The starting design is a nanobody modelled against a DUF2004 domain-containing protein from Clostridium. Its CDR2 loop runs along a strand of the target, while CDR3 covers the surface next to it. All structures and binding effects here are model predictions, and experiments might show otherwise.

Target sequence: MNKSGIIKFLNENELSDIQEIEYKEGLVLRFFYDFDDVELDGAKAYSNEESDYEEESAEWYSEFFLPYLNDTAIDNVTDIVDELNEEFGVETQFISYDIDSSNYSYNEFVAVFFEGDKKIDIDDVMDELGL

Starting nanobody: DVQLVESGGGLVQPGGSLRLSCAASGRISDDYNTGWFRQAPGKEREFVVAILSSGATIDAVSLEGRFTISRDNAKNTVYLQINSLRPEDTAVYYCASIYSSDNLRDLLNGRAAYWGQGTLVTVSS

Structure prediction before any mutation:
Amino acid sequence: MNKSGIIKFLNENELSDIQEIEYKEGLVLRFFYDFDDVELDGAKAYSNEESDYEEESAEWYSEFFLPYLNDTAIDNVTDIVDELNEEFGVETQFISYDIDSSNYSYNEFVAVFFEGDKKIDIDDVMDELGL
Amino acid sequence: DVQLVESGGGLVQPGGSLRLSCAASGRISDDYNTGWFRQAPGKEREFVVAILSSGATIDAVSLEGRFTISRDNAKNTVYLQINSLRPEDTAVYYCASIYSSDNLRDLLNGRAAYWGQGTLVTVSS
């Protein structure tokens, strides 16, 4: 498995602060998707259009704004990972963390990369690491 | 609040090994994520490795696994084992911690709540 190539690819696709989490098999990386102003403005516009809640109320964040941002990050990371899997001949599973209303400029991810004859489940990885 | 004190720095030859210690003033095992950072002359401080309250360890991808973190809960001490030392490893090494409930990205970017004073490692023949 080309570890340095995978890390370079993630960096070139603007995923940030990539670190390795030690694990018994596969390659486990933690990284961040940083939202730009267009994405944040879009989440705000969506939330104001779809919500009856006051802007920046607790319900506005938890039911509209943060889920929208989380979905945006997941969609983009999925596209990056699909391209990576094809280029490097690996399979990937990942999870995203919930976004905090006090710190929503990014979304955090943990991903496991593995070659196709191994079946690694990200939920098992997370449970074994206590994450 | 926790107070952190690093020790174990010194002069070592290339290819050698060194173990740094970070002694904490209280229990750090259950409630803190603890990391090691280093700052070489003229450079910005950089993340090296961290151990989470869960025991999971996180490594800077650029350091090729030469740095191993461990924790002795009975002694309230976190260790950094540095192997295959190179001249570019010359730096002041810092221990830092945050509460495990705090934002982990802050620790990784050097915005920790608690810092030690640092211990100097010099790698020279």

Numbering is sequential along each chain, with no antibody scheme applied. The binder's Thr57 and Asp59 pair backbone to backbone with target Glu22 and Glu20. Its Ser54 and Ala56 meet target Leu129, and its Arg105 forms salt bridges with target Asp17 and Asp34. Each step mutates the parent sequence, the best design so far, and is compared with it.

## Step 1: positions 52 and 58

Is glycine in place of Leu52, with leucine in place of Ile58, bad news for binding?

Result: Yes, the prediction is very bad news. In the parent, Leu52 only grazes target Leu131 and Ile58 rests on target Gln19. The variant cannot be placed reliably, and neither CDR2 mutation can be blamed alone.

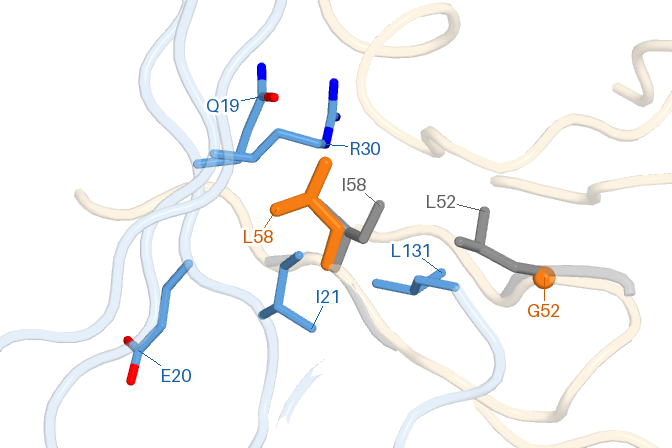
Gly52 and Leu58 overlaid on the parent pose near target Gln19 and Leu131, with old side chains gray, new ones orange and target residues blue. Throughout, dashed lines are the polar contacts of just the one model drawn; the text goes by what most predictions agree on, which may be fewer bonds.

## Step 2: positions 31 and 103

Does leucine in place of Asp31, with glycine in place of Asn103, weaken the interaction?

Result: Yes, predicted binding weakens sharply. Position 31, in CDR1, has no lasting target contact either way. Glycine gives up the hydrogen bond from binder Asn103 to target Tyr106, a plausible but unisolated cause.

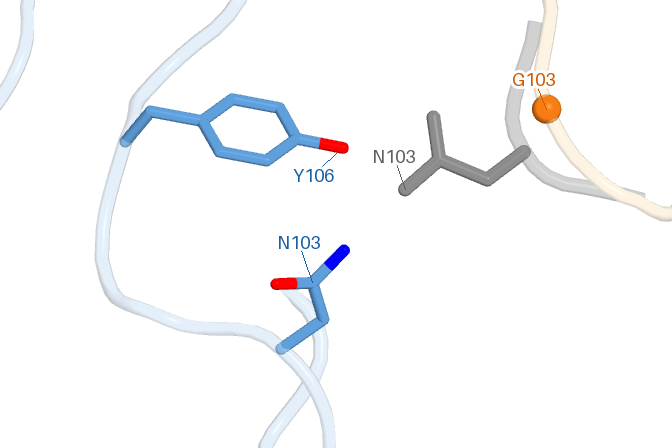
Glycine in place of binder Asn103, beside target Asn103 and Tyr106.

## Step 3: positions 58 and 105

What is the expected outcome of leucine in place of both Ile58 and Arg105?

Result: Probably much diminished binding. Besides its salt bridges, Arg105 hydrogen-bonds to target Ser16 and lies against target Phe32 and Tyr106. Leucine offers neither charge nor a hydrogen-bonding side chain, and no dependable pose emerges, though both mutations may contribute.

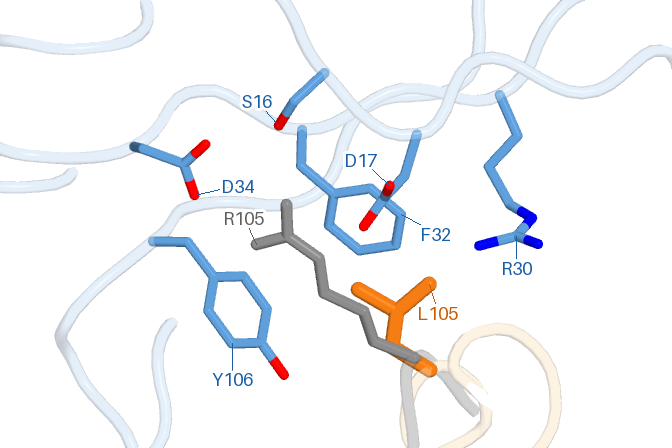
Leucine in place of Arg105, overlaid on the parent pose near target Asp17, Phe32 and Asp34.

## Step 4: position 56

How does leucine in place of Ala56 alter recognition of the target?

Result: Modelled recognition worsens greatly. Alanine's methyl group touches target Leu129, while the leucine variant has no convincing pose. Leucine may fit this spot awkwardly, but no contacts are available to confirm that.

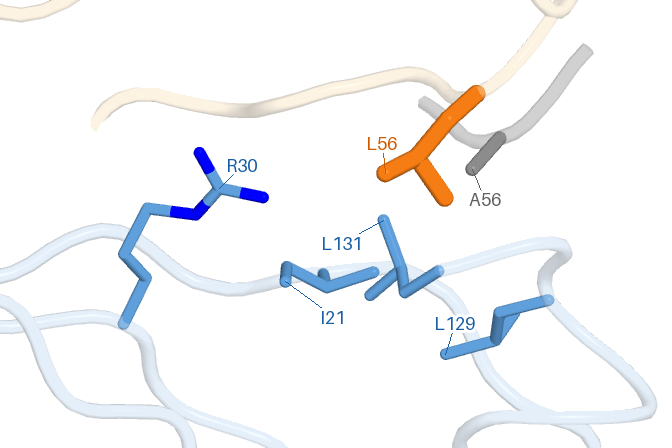
Leucine in place of Ala56, near target Ile21, Leu129 and Leu131.

## Step 5: positions 58 and 108

Is the interaction likely to be reinforced by valine in place of Ile58 and glutamine in place of Leu108?

Result: No, it is predicted to be undermined. Both original residues touch target Gln19. Val58 adds contact with target Ile21, and Gln108 hydrogen-bonds to target Gln19 and Arg30. But the binder shifts, gaining backbone bonds to target Ile18 and Glu22 while Ser54 and Ala56 leave target Leu129. The gains apparently fail to cover that loss.

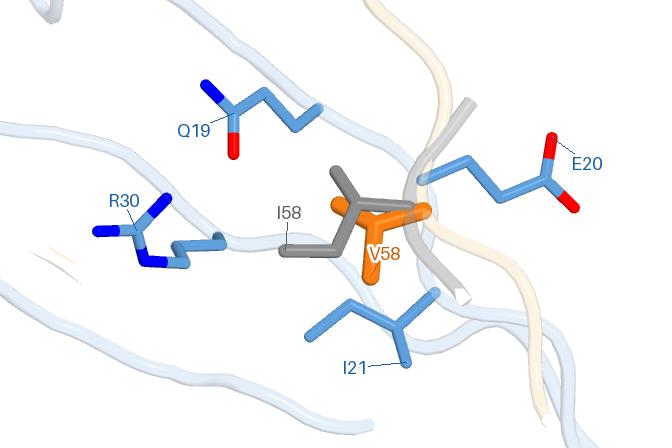
Valine in place of Ile58, near target Gln19, Ile21 and Arg30.

## Step 6: position 105

Does methionine in place of Arg105 help or hurt?

Result: It hurts badly in the prediction. Methionine settles against target Arg30 and Tyr97, the salt bridges vanish, and the shifted binder lets go of target Leu129. A long, neutral side chain seems a poor substitute for arginine's charged tip.

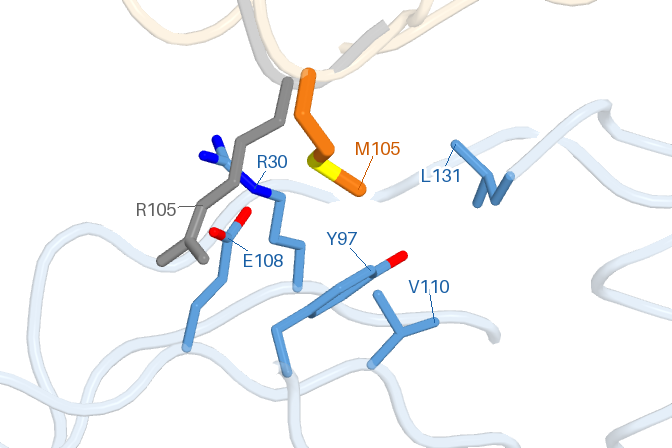
Methionine in place of Arg105 near target Arg30 and Tyr97, with the parent overlaid on the new pose.

## Step 7: position 54

Is threonine in place of Ser54 bad news for binding?

Result: No, it is predicted to be neither good nor bad, and the parent stays. Threonine also carries a hydroxyl, and it keeps serine's hydrogen bond to the backbone of target Leu129 and contact with target Gly130.

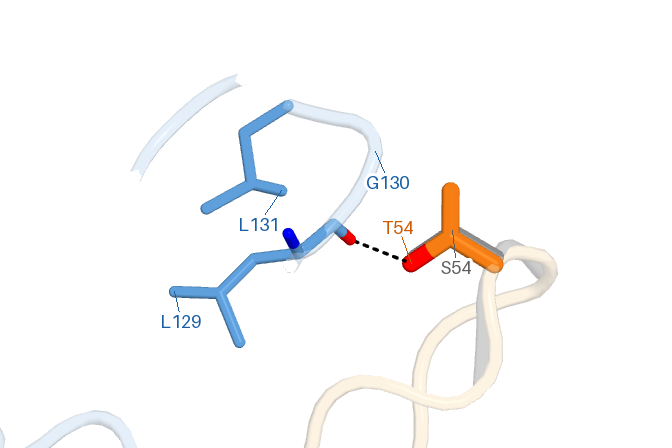
Threonine in place of Ser54, beside target Leu129 and Gly130.

## Step 8: position 54

Does tryptophan in place of Ser54 weaken the interaction?

Result: Yes, the computed interaction is far weaker. No trustworthy pose remains. The rigid double ring may be hard to accommodate where a small hydroxyl meets the target's backbone.

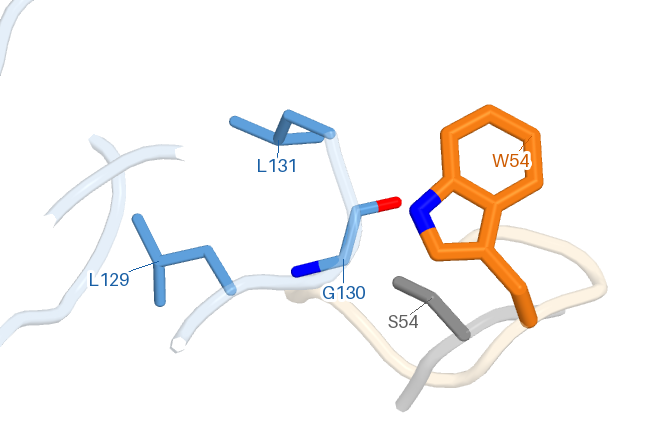
Tryptophan in place of Ser54, near target Leu129, Gly130 and Leu131.

## Step 9: position 54

What is the expected outcome of histidine in place of Ser54?

Result: Probably diminished binding. Histidine keeps serine's contacts and adds a hydrogen bond to the backbone of target Gly130, so the contacts do not explain the decline.

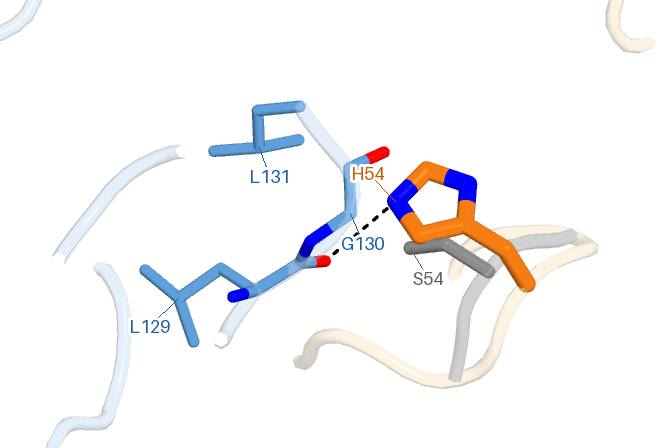
Histidine in place of Ser54, beside target Leu129 and Gly130.

## Step 10: position 105

How does lysine in place of Arg105 alter recognition?

Result: Predicted recognition worsens markedly. Lysine keeps the charge but loses the salt bridges, merely brushing target Arg30, Tyr97 and Glu108. The binder again slides off target Leu129. Arginine's flat guanidinium group, able to bond in several directions, probably matters beyond its charge.

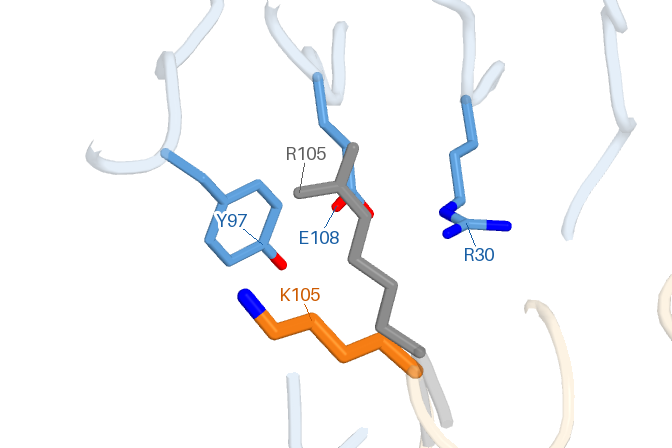
Lysine in place of Arg105 near target Arg30, Tyr97 and Glu108, with the parent overlaid on the new pose.

## Step 11: positions 56 and 105

Are valine in place of Ala56 and isoleucine in place of Arg105 likely to reinforce the interaction?

Result: No, they likely undermine it. Val56 keeps alanine's contact with target Leu129, but Ile105 trades arginine's network for contact with target Tyr97. The pose shifts, and Ser54 loses its hydrogen bond.

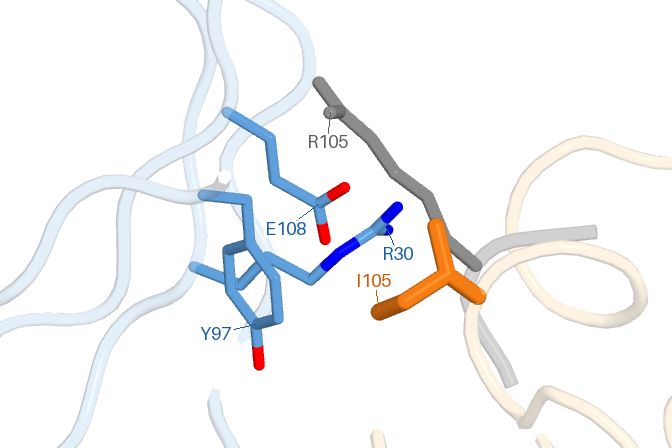
Isoleucine in place of Arg105 near target Arg30 and Tyr97, with the parent overlaid on the new pose.

## Step 12: positions 58 and 105

Does tryptophan in place of Ile58, with leucine in place of Arg105, help or hurt?

Result: It hurts predicted binding severely. The variant finds no reliable pose. Losing arginine's salt bridges could be enough to explain this, so we learn little about tryptophan at 58.

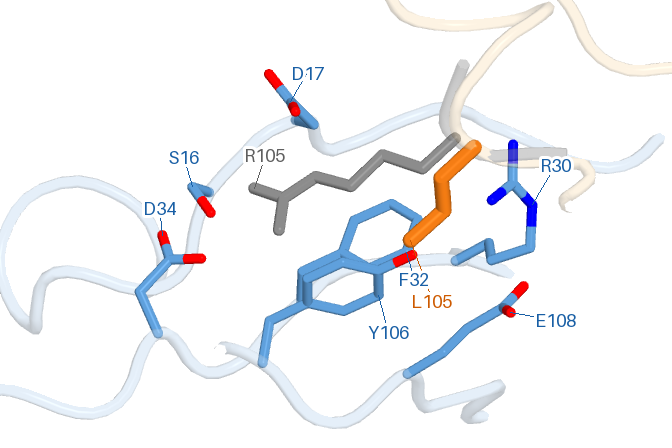
Leucine in place of Arg105, overlaid on the parent pose near target Ser16, Asp17 and Asp34.

## Step 13: position 59

Is asparagine in place of Asp59 bad news for binding?

Result: No, the prediction is good news, and this becomes the parent sequence. Aspartate holds a negative charge close to target Glu22. Asparagine, similarly shaped but neutral, hydrogen-bonds to that glutamate and preserves the backbone pairing with target Glu20. Relief of repulsion is the likely benefit.

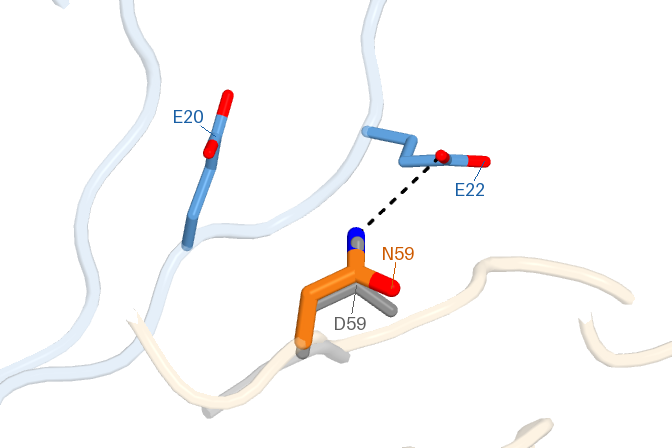
Asparagine in place of Asp59, beside target Glu20 and Glu22.

## Step 14: positions 54 and 56

Does arginine in place of Ser54, with phenylalanine in place of Ala56, weaken the interaction?

Result: No, predicted binding is essentially unaffected, and the parent stays. In a shifted pose, position 54 switches its hydrogen bond from the backbone of target Leu129 to that of Glu128. Phe56 spreads across target Glu22, Tyr23 and Leu129, while Asn59 loses contact with target Glu22. Large residues can evidently fit here together, with gains and losses apparently cancelling.

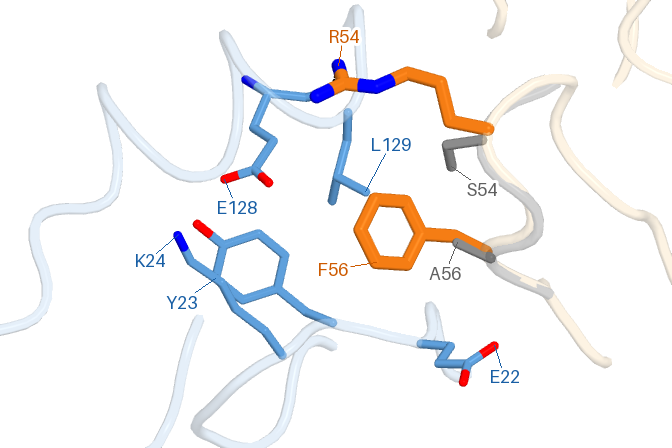
Arg54 and Phe56 near target Tyr23, Glu128 and Leu129, with the parent overlaid on the new pose.

## Step 15: positions 58 and 112

What is the expected outcome of glutamate in place of Ile58 and glycine in place of Ala112?

Result: Probably improved binding, and both mutations join the parent sequence. Where isoleucine rests on target Gln19, glutamate lies against target Ile21 and forms a salt bridge with target Arg30. Asn59 loses contact with target Glu22. The salt bridge is the likeliest benefit, though position 112, in CDR3 with no steady target contact before or after, could act indirectly.

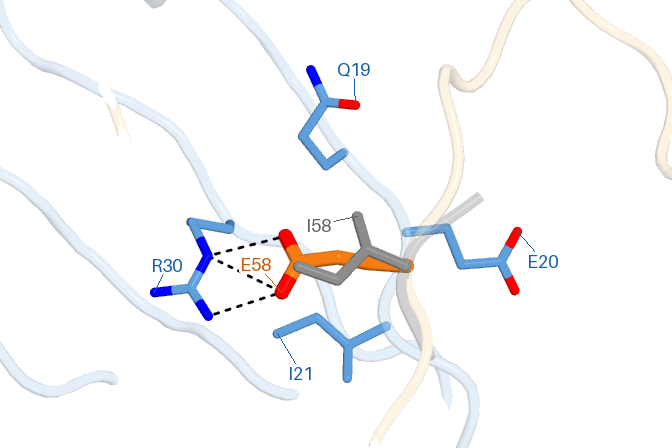
Glutamate in place of Ile58, near target Gln19, Ile21 and Arg30.

## Step 16: positions 54 and 58

How does leucine in place of both Ser54 and Glu58 alter recognition?

Result: Modelled recognition worsens. Leu54 still touches target Gly130 but loses the hydrogen bond to target Leu129. Leu58 touches target Arg30 without a salt bridge. Either lost polar interaction could be responsible.

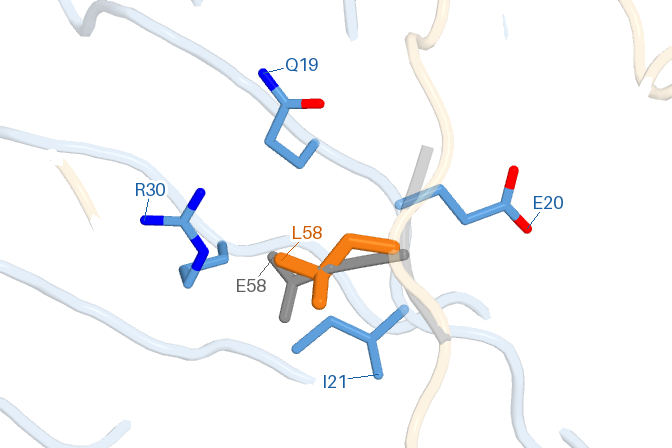
Leucine in place of Glu58, near target Ile21 and Arg30.

## Step 17: positions 59 and 109

Are tryptophan in place of Asn59 and histidine in place of Asn109 likely to reinforce the interaction?

Result: Yes, they likely reinforce it, and both are kept. Trp59 retains the backbone pairing with target Glu20, adds a hydrogen bond to it, and lies across target Glu20 and Glu22. In CDR3, Asn109 by now only skims target Asp17, whereas histidine presses against it and forms a hydrogen bond. Both rings offer donors to acidic partners, and their separate contributions are unknown.

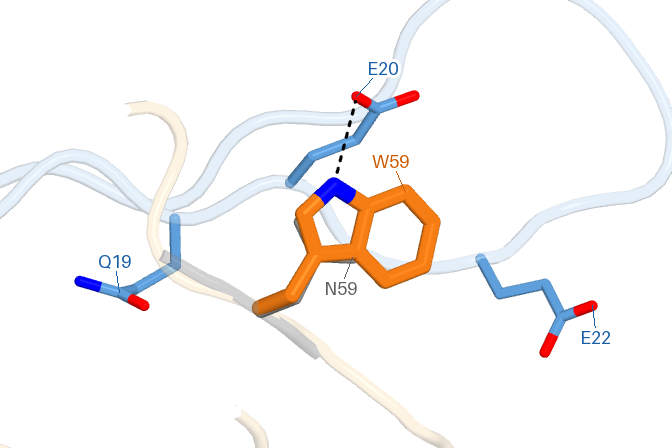
Tryptophan in place of Asn59, beside target Glu20 and Glu22.

## What this target wants

The best design comes from step 17 and carries Glu58, Trp59, His109 and Gly112. It has a confidently modelled interface and is predicted to bind far better than the starting nanobody.

Final nanobody: DVQLVESGGGLVQPGGSLRLSCAASGRISDDYNTGWFRQAPGKEREFVVAILSSGATEWAVSLEGRFTISRDNAKNTVYLQINSLRPEDTAVYYCASIYSSDNLRDLLHGRGAYWGQGTLVTVSS

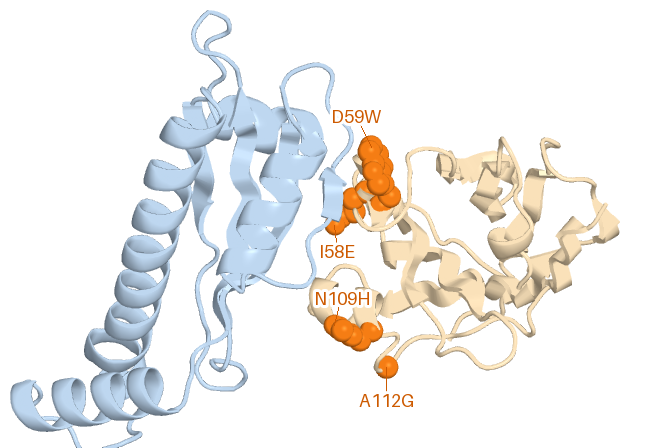
The final complex, with the target pale blue, the binder pale orange and side chains that differ from the start as orange spheres.

The predictions favor a binder that pairs its backbone with the target's strand through positions 57, 59 and 61, with side chains matched to nearby charges. That means arginine at 105 for target Asp17 and Asp34, and a neutral hydrogen-bond donor at 59 beside target Glu20 and Glu22. Glutamate at 58 facing target Arg30 and histidine at 109 facing target Asp17 also look suitable, though each arrives with a second mutation. Near target Leu129, serine or threonine at 54 and alanine at 56 serve well.

The predictions argue against replacing Arg105, even with lysine, and against a negative charge at 59. They also disfavor tryptophan or histidine at 54 and leucine at 56 as single changes, although a pair of large residues can break even there by shifting the pose.